Minibinder variants against a PemK/MazF family toxin

The site posed a problem of mixed chemistry. Its strands and loops set aromatic rings, which offer nonpolar surface, among arginines, glutamates and hydroxyl groups, which are costly to bury without partners. It belonged to a type II toxin-antitoxin system PemK/MazF family toxin from Rhodobacterales, and the binder was a helical protein of 84 residues. All structures and binding effects here were model predictions, and experiments might show otherwise.

Target sequence: MSHAATDPVYPGDIVSFRFPYSEGMAPYARPCVVLDATEDELLLAYGTSSRERANVGFELRVNAEFAECGLDRASRFVLARRIRIARSDPRLETNASGTPVLGRLTEALRLRKADLFARIKASWPEEAARLEAERRGLHPRKGDRRRRAGAPYRI

Starting binder, the first incumbent: NEEELAKRFREFLEEFLREAKEEGDEEGVELAEDFFESDEDLGEIMNDLFIELDFIMAENDSEYLERIRKALKELFKAFMKFLQ

The predicted pose of the binder on its target:
């Protein structure tokens, strides 16, 4: 039995995670969807309240079904904003039961997630290079000094 | 107080929107407009805006965005101090 046996986390789950940003330690956890999971790591996509205009494109929107997913309001997950973390990452916020899981996508939403992720991969060569550089803390497109000041969606 | 901080945040958003329009930065305009419509707690809003600014600034090196992020940082610092 693993240390995390009481808190299994699977693709399509929604977890409470303090998603980082460049200006400091984020004090607020946000719902993040698990895009992929390995034995040791999770790939999470940033989630926020639903909005009409920004980040049009590779977003998974959860509208009327938000409560079924364990969310307290309509939300969107920005699949282009991803971070790979260890399953033991202390930025995962657990509840009284010891789990970071807030809920999970409906079956329909999981199918939409899979479709969106496949389309991201199909457009991928340039995007994959950018995301790999961000994951490693390298500067994806702009000069290193300027990128450090607005530093990335996490390494 | 909290009411004053909320007023300062709306003034910040007005400035962000104005500068984004002057720069022709459509993504910045859309972001500012979305945050005018948000009904979340102010701290969560500013936290999310930092994340979104990182995303935008990865693709856009306009100097106005650096000024906007600095302004947000000062406002967030004041908000966090208010919560103490």
């Amino acid at each position: 039995m693993s240390h995390a046996a009481t808190d299994p986390v699977y693709p399509g789950d929604i977890v409470s995670f303090r998603f980082p940003y460049s200006e400091g330690m984020a004090p607020y956890a946000r719902p993040c969807v698990v895009l992929d999971a390995t034995e040791d790591e999770l790939l999470l996509a940033y989630g926020t309240s639903s909005r009409e205009r920004a980040n049009v494109g590779f977003e998974l929107r959860v509208n009327a079904e938000f409560a079924e997913c364990g969310l307290d309001r309509a939300s969107r997950f920005v699949l282009a904003r991803r971070i790979r973390i260890a399953r033991s990452d202390p930025r995962l916020e657990t509840n009284a039961s010891g789990t970071p899981v807030l809920g999970r996508l409906t079956e329909a939403l999981r199918l939409r997630k899979a479709d969106l992720f496949a389309r991201i991969k199909a457009s991928w060569p340039e995007e994959a290079a950018r995301l790999e550089a961000e994951r490693r803390g390298l500067h994806p497109r702009k000069g290193d000094r300027r990128r450090r000041a607005g530093a990335p969606y996490r390494i | 107080n909290e009411e004053e901080l909320a007023k300062r945040f709306r003034e910040f958003l007005e400035e962000f929107l104005r500068e984004a329009k002057e720069e022709g930065d459509e993504e910045g305009v859309e972001l500012a407009e979305d945050f005018f419509e948000s009904d979340e707690d102010l701290g969560e809003i500013m936290n999310d805006l930092f994340i979104e600014l990182d995303f935008i600034m990865a693709e856009n090196d306009s100097e106005y965005l650096e000024r906007i992020r600095k302004a947000l940082k000062e406002l967030f610092k004041a908000f966090m101090k208010f919560l103490q």

In round 1, p.Leu72Lys raised predicted binding and was carried forward. Leu72, on binder helix 4, had made no lasting contact with the target. Lysine formed a salt bridge with target Glu23 and a hydrogen bond with target Ser22, and the binder shifted on the site. A long, positive side chain probably suited this polar, acidic stretch of loop.

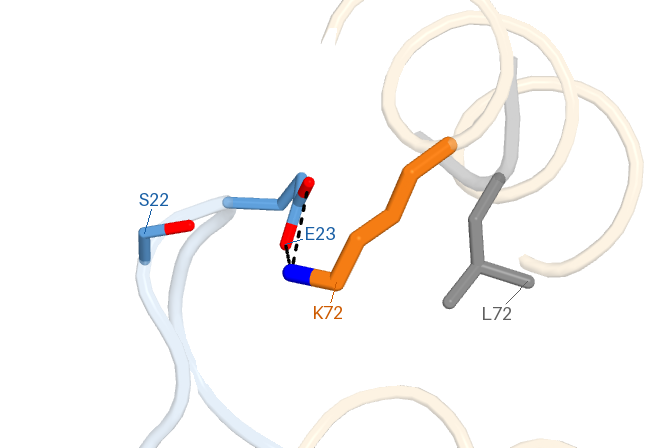
Close-up of p.Leu72Lys, with the old side chain gray, the new one orange, and target Ser22 and Glu23 blue. These views use one predicted model apiece and draw its polar contacts as dashes; the text goes by what most predictions agree on, which may be fewer bonds.

In round 2, the p.Asp61Leu variant seemed, as modelled, to bind far less strongly than the incumbent. Asp61 lay in a binder loop without a steady target partner, and the variant could not be placed reliably. The contacts did not explain the loss.

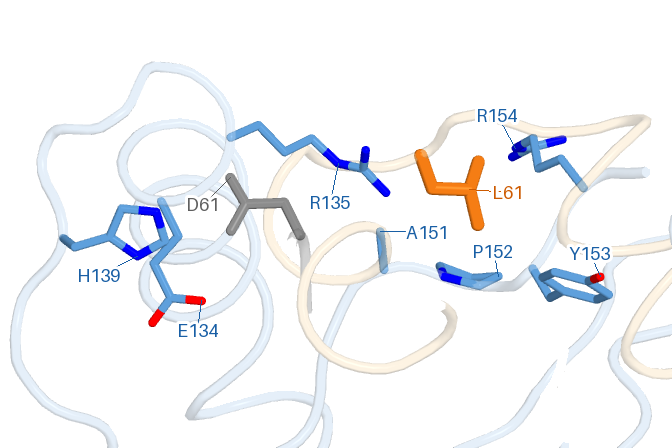
p.Asp61Leu, with target residues including Arg135, Tyr153 and Arg154.

Round 3 looked at p.Asp54Trp with p.Phe55Gln. Predicted call: greatly reduced binding. On binder helix 3, Asp54 had hydrogen-bonded to the backbone and side chain of target Ser22, while Phe55 lay against target Phe19, Arg81 and Tyr153. No trustworthy complex emerged. Losing either the small polar anchor or the aromatic packing could have been responsible.

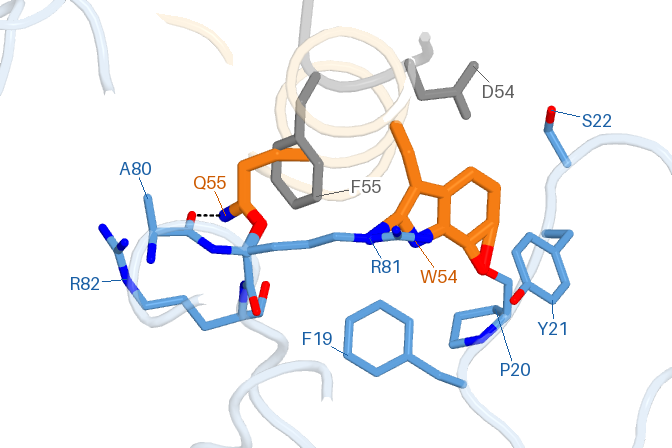
p.Asp54Trp and p.Phe55Gln, with target residues including Phe19, Ser22 and Arg81.

Bearing p.Glu44Ile and p.Ile56Thr in round 4, the binder was predicted to bind much less strongly. On helix 3, Glu44 had rested on target Tyr28 and paired with target Arg73, whereas Ile56 only grazed target Arg81. The variant's placement was uncertain. Isoleucine could not keep the salt bridge, but the two substitutions were not tested apart.

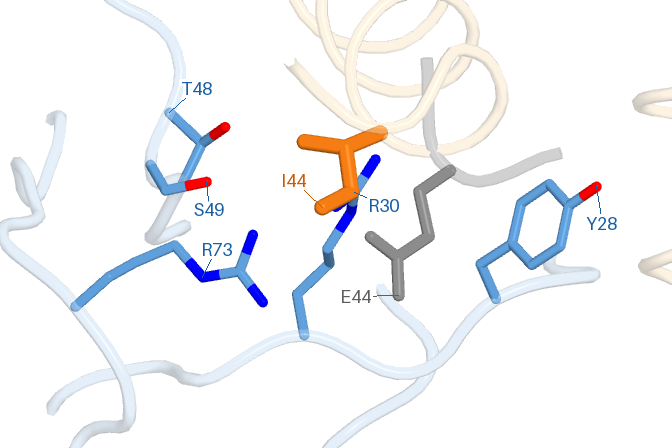
p.Glu44Ile, with target residues including Tyr28, Arg30 and Arg73.

In round 5, p.Glu52Asn, compared with the incumbent, was predicted to reduce affinity. Glu52, on helix 3, had hydrogen-bonded to target Tyr46 and formed salt bridges with target Arg51, Arg76 and Arg81. Asparagine made only a hydrogen bond to Arg81, apparently giving up charge pairing without supplying packing in return.

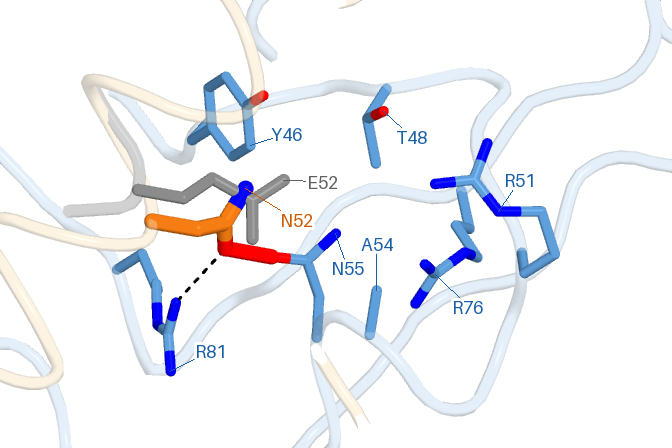
p.Glu52Asn, with target residues including Tyr46, Arg51, Arg76 and Arg81.

Carrying p.Asn47His and p.Asn60Gly in round 6, the binder formed a far weaker predicted interaction than the incumbent. Asn47, on helix 3, had hydrogen-bonded to target Tyr21 and the backbone of target Tyr28. Asn60, in a binder loop, merely brushed target Arg145. No dependable binding mode emerged. A ring may have fitted poorly in place of the amide, or glycine may have loosened the loop.

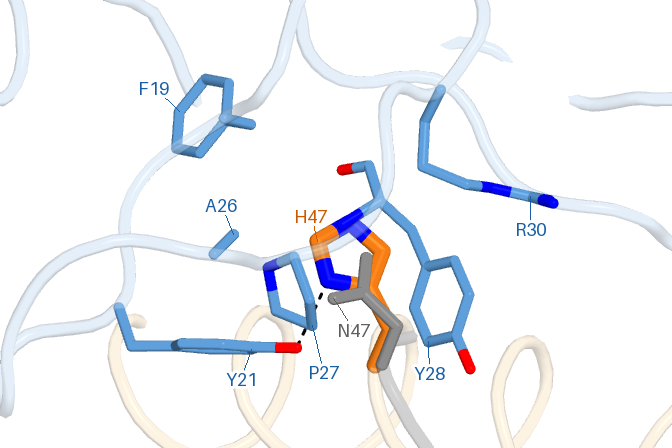
p.Asn47His, with target residues including Tyr21 and Tyr28.

In round 7, p.Ile56Leu with p.Phe76His raised predicted binding, and both were kept. On helix 4, His76 preserved phenylalanine's packing against target Tyr21 and Glu23 and added a hydrogen bond to Tyr21. Binder position 56 lost its faint contact with target Arg81, and the binder shifted again. The new hydrogen bond was a plausible cause, though the pairing left the credit unassigned.

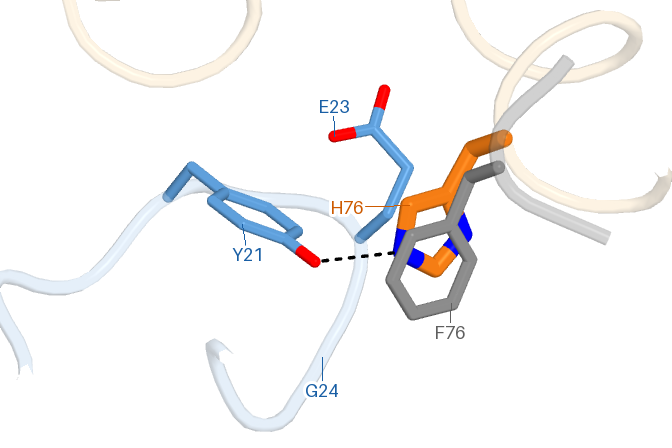
p.Phe76His, with target Tyr21, Glu23 and Gly24.

In round 8, the variant with p.Glu33Tyr and p.Glu52Leu seemed, by prediction, to bind more strongly than the incumbent, and replaced it. Position 33, on helix 2, had no steady target contact before or after. By then, binder Glu52 had lost its salt bridges and only leaned on target Tyr46, while leucine packed against both Tyr46 and target Thr48. Binder Glu59 gained a salt bridge to target Arg81 as binder Asp48 lost one to target Arg30. Nonpolar packing may have served better than an unpaired charge, although leucine was not tested alone.

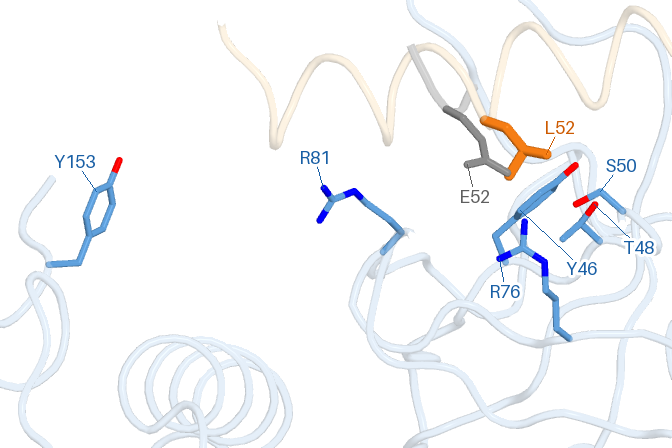
p.Glu52Leu, with target residues including Tyr46 and Thr48.

Round 9 looked at p.Glu40Pro. Predicted call: sharply reduced binding. Glu40, in the loop before helix 3, had formed a salt bridge with target Arg73, and the variant found no convincing position on the target. Proline removed the charge and may also have distorted the loop.

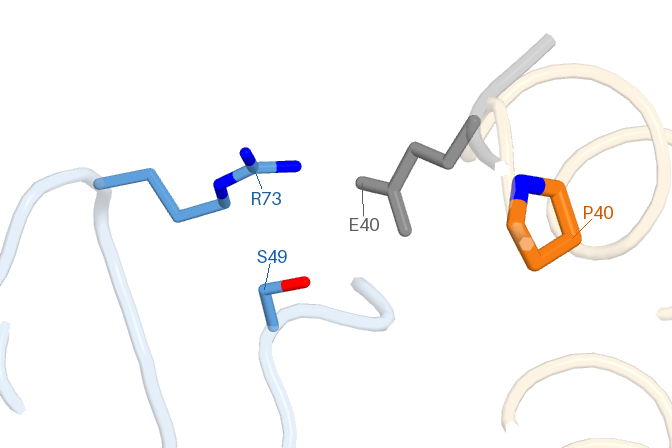
p.Glu40Pro, with target Ser49 and Arg73.

Bearing p.Gly43Leu and p.Ile51Trp in round 10, the binder was computed to bind far less strongly. On helix 3, Gly43 had just reached target Tyr28, and Ile51 had nestled among target Phe19, Tyr21 and Tyr46. The variant could not be seated with confidence. Both substitutions added bulk, so crowding at either was plausible.

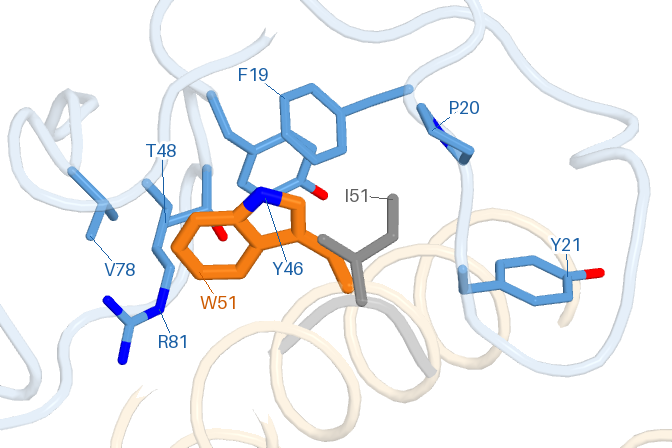
p.Ile51Trp, with target residues including Phe19, Tyr21 and Tyr46.

In round 11, p.Glu2Lys with p.Phe82Tyr was predicted to roughly preserve affinity, and the incumbent stayed. Neither position, on binder helices 1 and 4 respectively, engaged the target before or after, which probably explained why even a charge reversal mattered little.

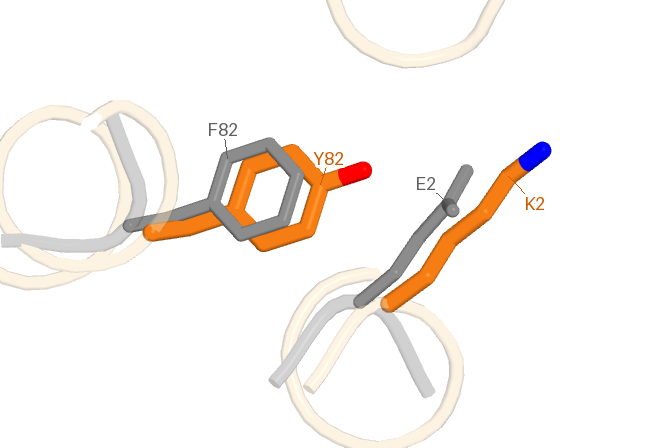
p.Glu2Lys and p.Phe82Tyr, with no target residue near enough to draw.

Carrying p.Glu44Lys and p.Leu52Glu in round 12, the binder formed a weaker predicted interaction than the incumbent. In a shifted complex, the restored Glu52 hydrogen-bonded to target Tyr46 and paired with target Arg76, but lacked leucine's contact with target Thr48. Lys44 still rested on target Tyr28 while bringing positive charge near target Arg30. That repulsion, the lost packing, or both may have outweighed the new polar contacts.

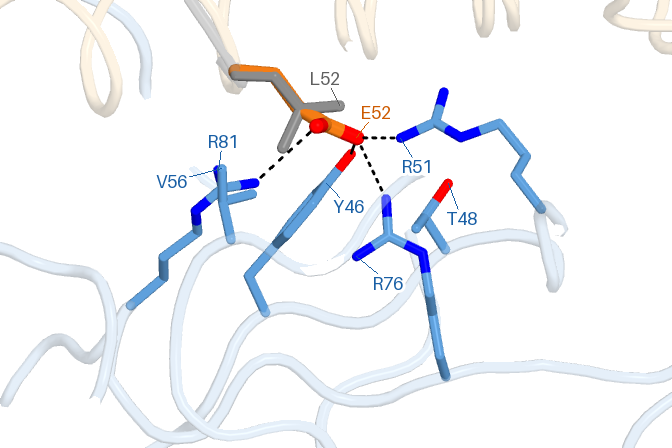
p.Leu52Glu, with target residues including Tyr46, Thr48 and Arg76.

In round 13, p.Glu44Lys with p.Asn47Gln lowered predicted binding greatly. Lys44 again sat near target Arg30. Gln47 kept the hydrogen bond to the backbone of target Tyr28 and also touched target Tyr21 and Ala26. Salt bridges appeared elsewhere, but binder Leu52 and Phe55 came away from target Tyr46, and Phe55 from target Phe19. The longer amide may have disturbed the seating of helix 3, though the lysine's share was unknown.

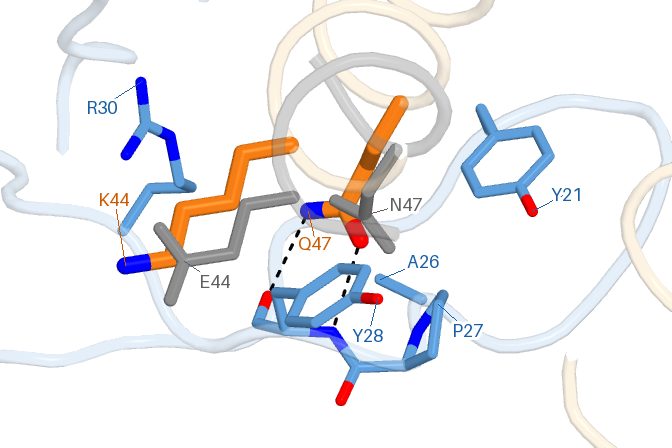
p.Asn47Gln and p.Glu44Lys, with target residues including Tyr21, Tyr28 and Arg30.

In round 14, the p.His76Met variant seemed, as modelled, to bind less strongly than the incumbent. Methionine still packed against target Tyr21 and Glu23 but lost the hydrogen bond to Tyr21. Binder Asn47 traded its bond to the backbone of target Tyr28 for one to Tyr21, and binder Lys72 released target Ser22. Together with round 7, this suggested that histidine supplied a useful polar contact that phenylalanine and methionine lacked.

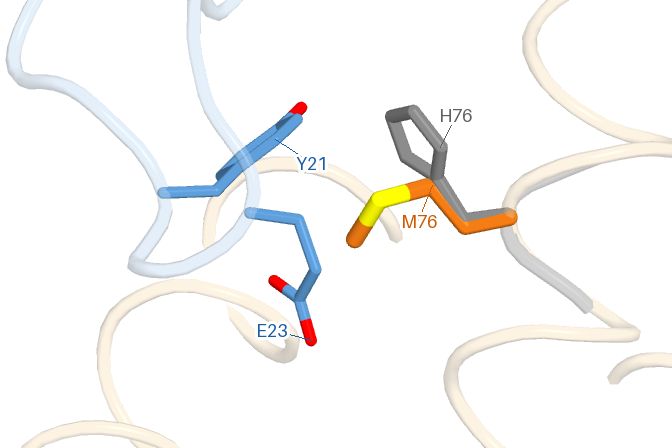
p.His76Met, with target Tyr21 and Glu23.

Round 15 looked at p.Glu27Lys with p.Met80Glu. Predicted call: reduced binding. Glu27, on helix 2, had lain against target Val56, and Met80, on helix 4, had skimmed target Tyr21. Neither replacement held a contact, and binder Glu40 lost its packing against target Arg73. These peripheral losses may have added up.

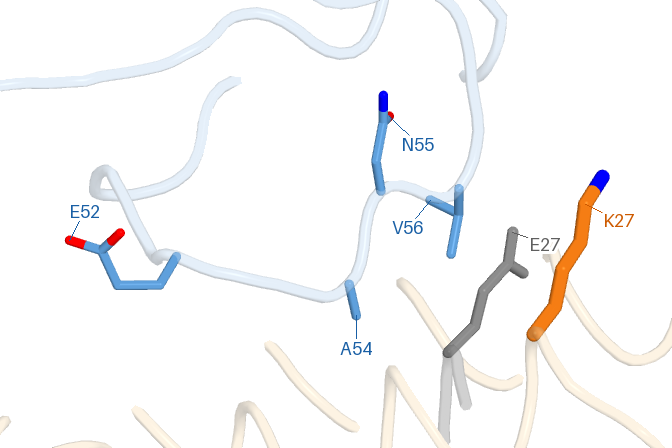
p.Glu27Lys, with target Glu52, Ala54, Asn55 and Val56.

Bearing p.Gly43Ile in round 16, the binder was predicted to bind far less strongly. Gly43 had made only glancing contact with target Tyr28, and the variant gave no reliable complex. Helix 3 probably passed too close to the target there to admit a large side chain, a reading that also fitted the leucine of round 10.

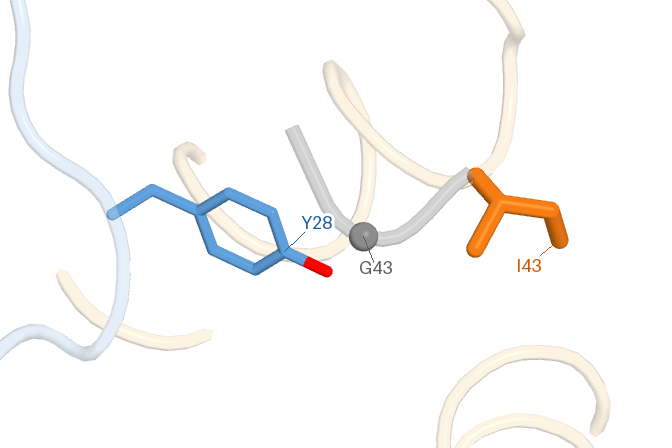
p.Gly43Ile, with target Tyr28.

The best design overall was the incumbent from round 8, carrying p.Glu33Tyr, p.Glu52Leu, p.Ile56Leu, p.Leu72Lys and p.Phe76His. Its predicted binding ranked far above that of the start, and its interface was modelled with confidence.

Final binder: NEEELAKRFREFLEEFLREAKEEGDEEGVELAYDFFESDEDLGEIMNDLFILLDFLMAENDSEYLERIRKAKKELHKAFMKFLQ

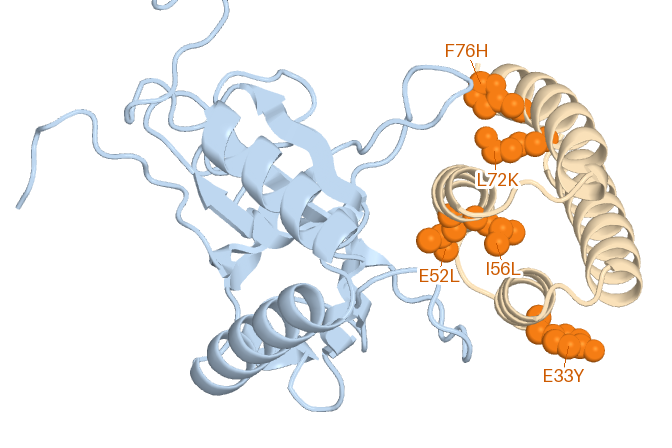
The whole final complex, with the target pale blue, the binder pale orange, and side chains differing from the start as orange spheres.

The predictions favored an interface centered on binder helix 3, with nonpolar Ile51, Leu52 and Phe55 together covering target Phe19, Tyr21 and Tyr46. Short polar side chains bordered this patch: Asn47 bonded to the backbone of target Tyr28, Asp48 to target Tyr46 and Thr48, and Asp54 to target Ser22. On helix 4, they favored a positive charge at 72 for target Glu23 and a hydrogen-bonding ring at 76 for target Tyr21, while Phe79 and Leu83 covered target Pro27 and Tyr28. Binder glutamates at 40 and 59 met target Arg73 and Arg81.

Among single substitutions, the predictions disfavored bulk at binder position 43, proline at 40, asparagine at 52, leucine at 61 and methionine at 76. Paired substitutions argued, less certainly, against larger side chains at 47, 51 and 54, a polar one at 55, and removing the acid at 27 or 44.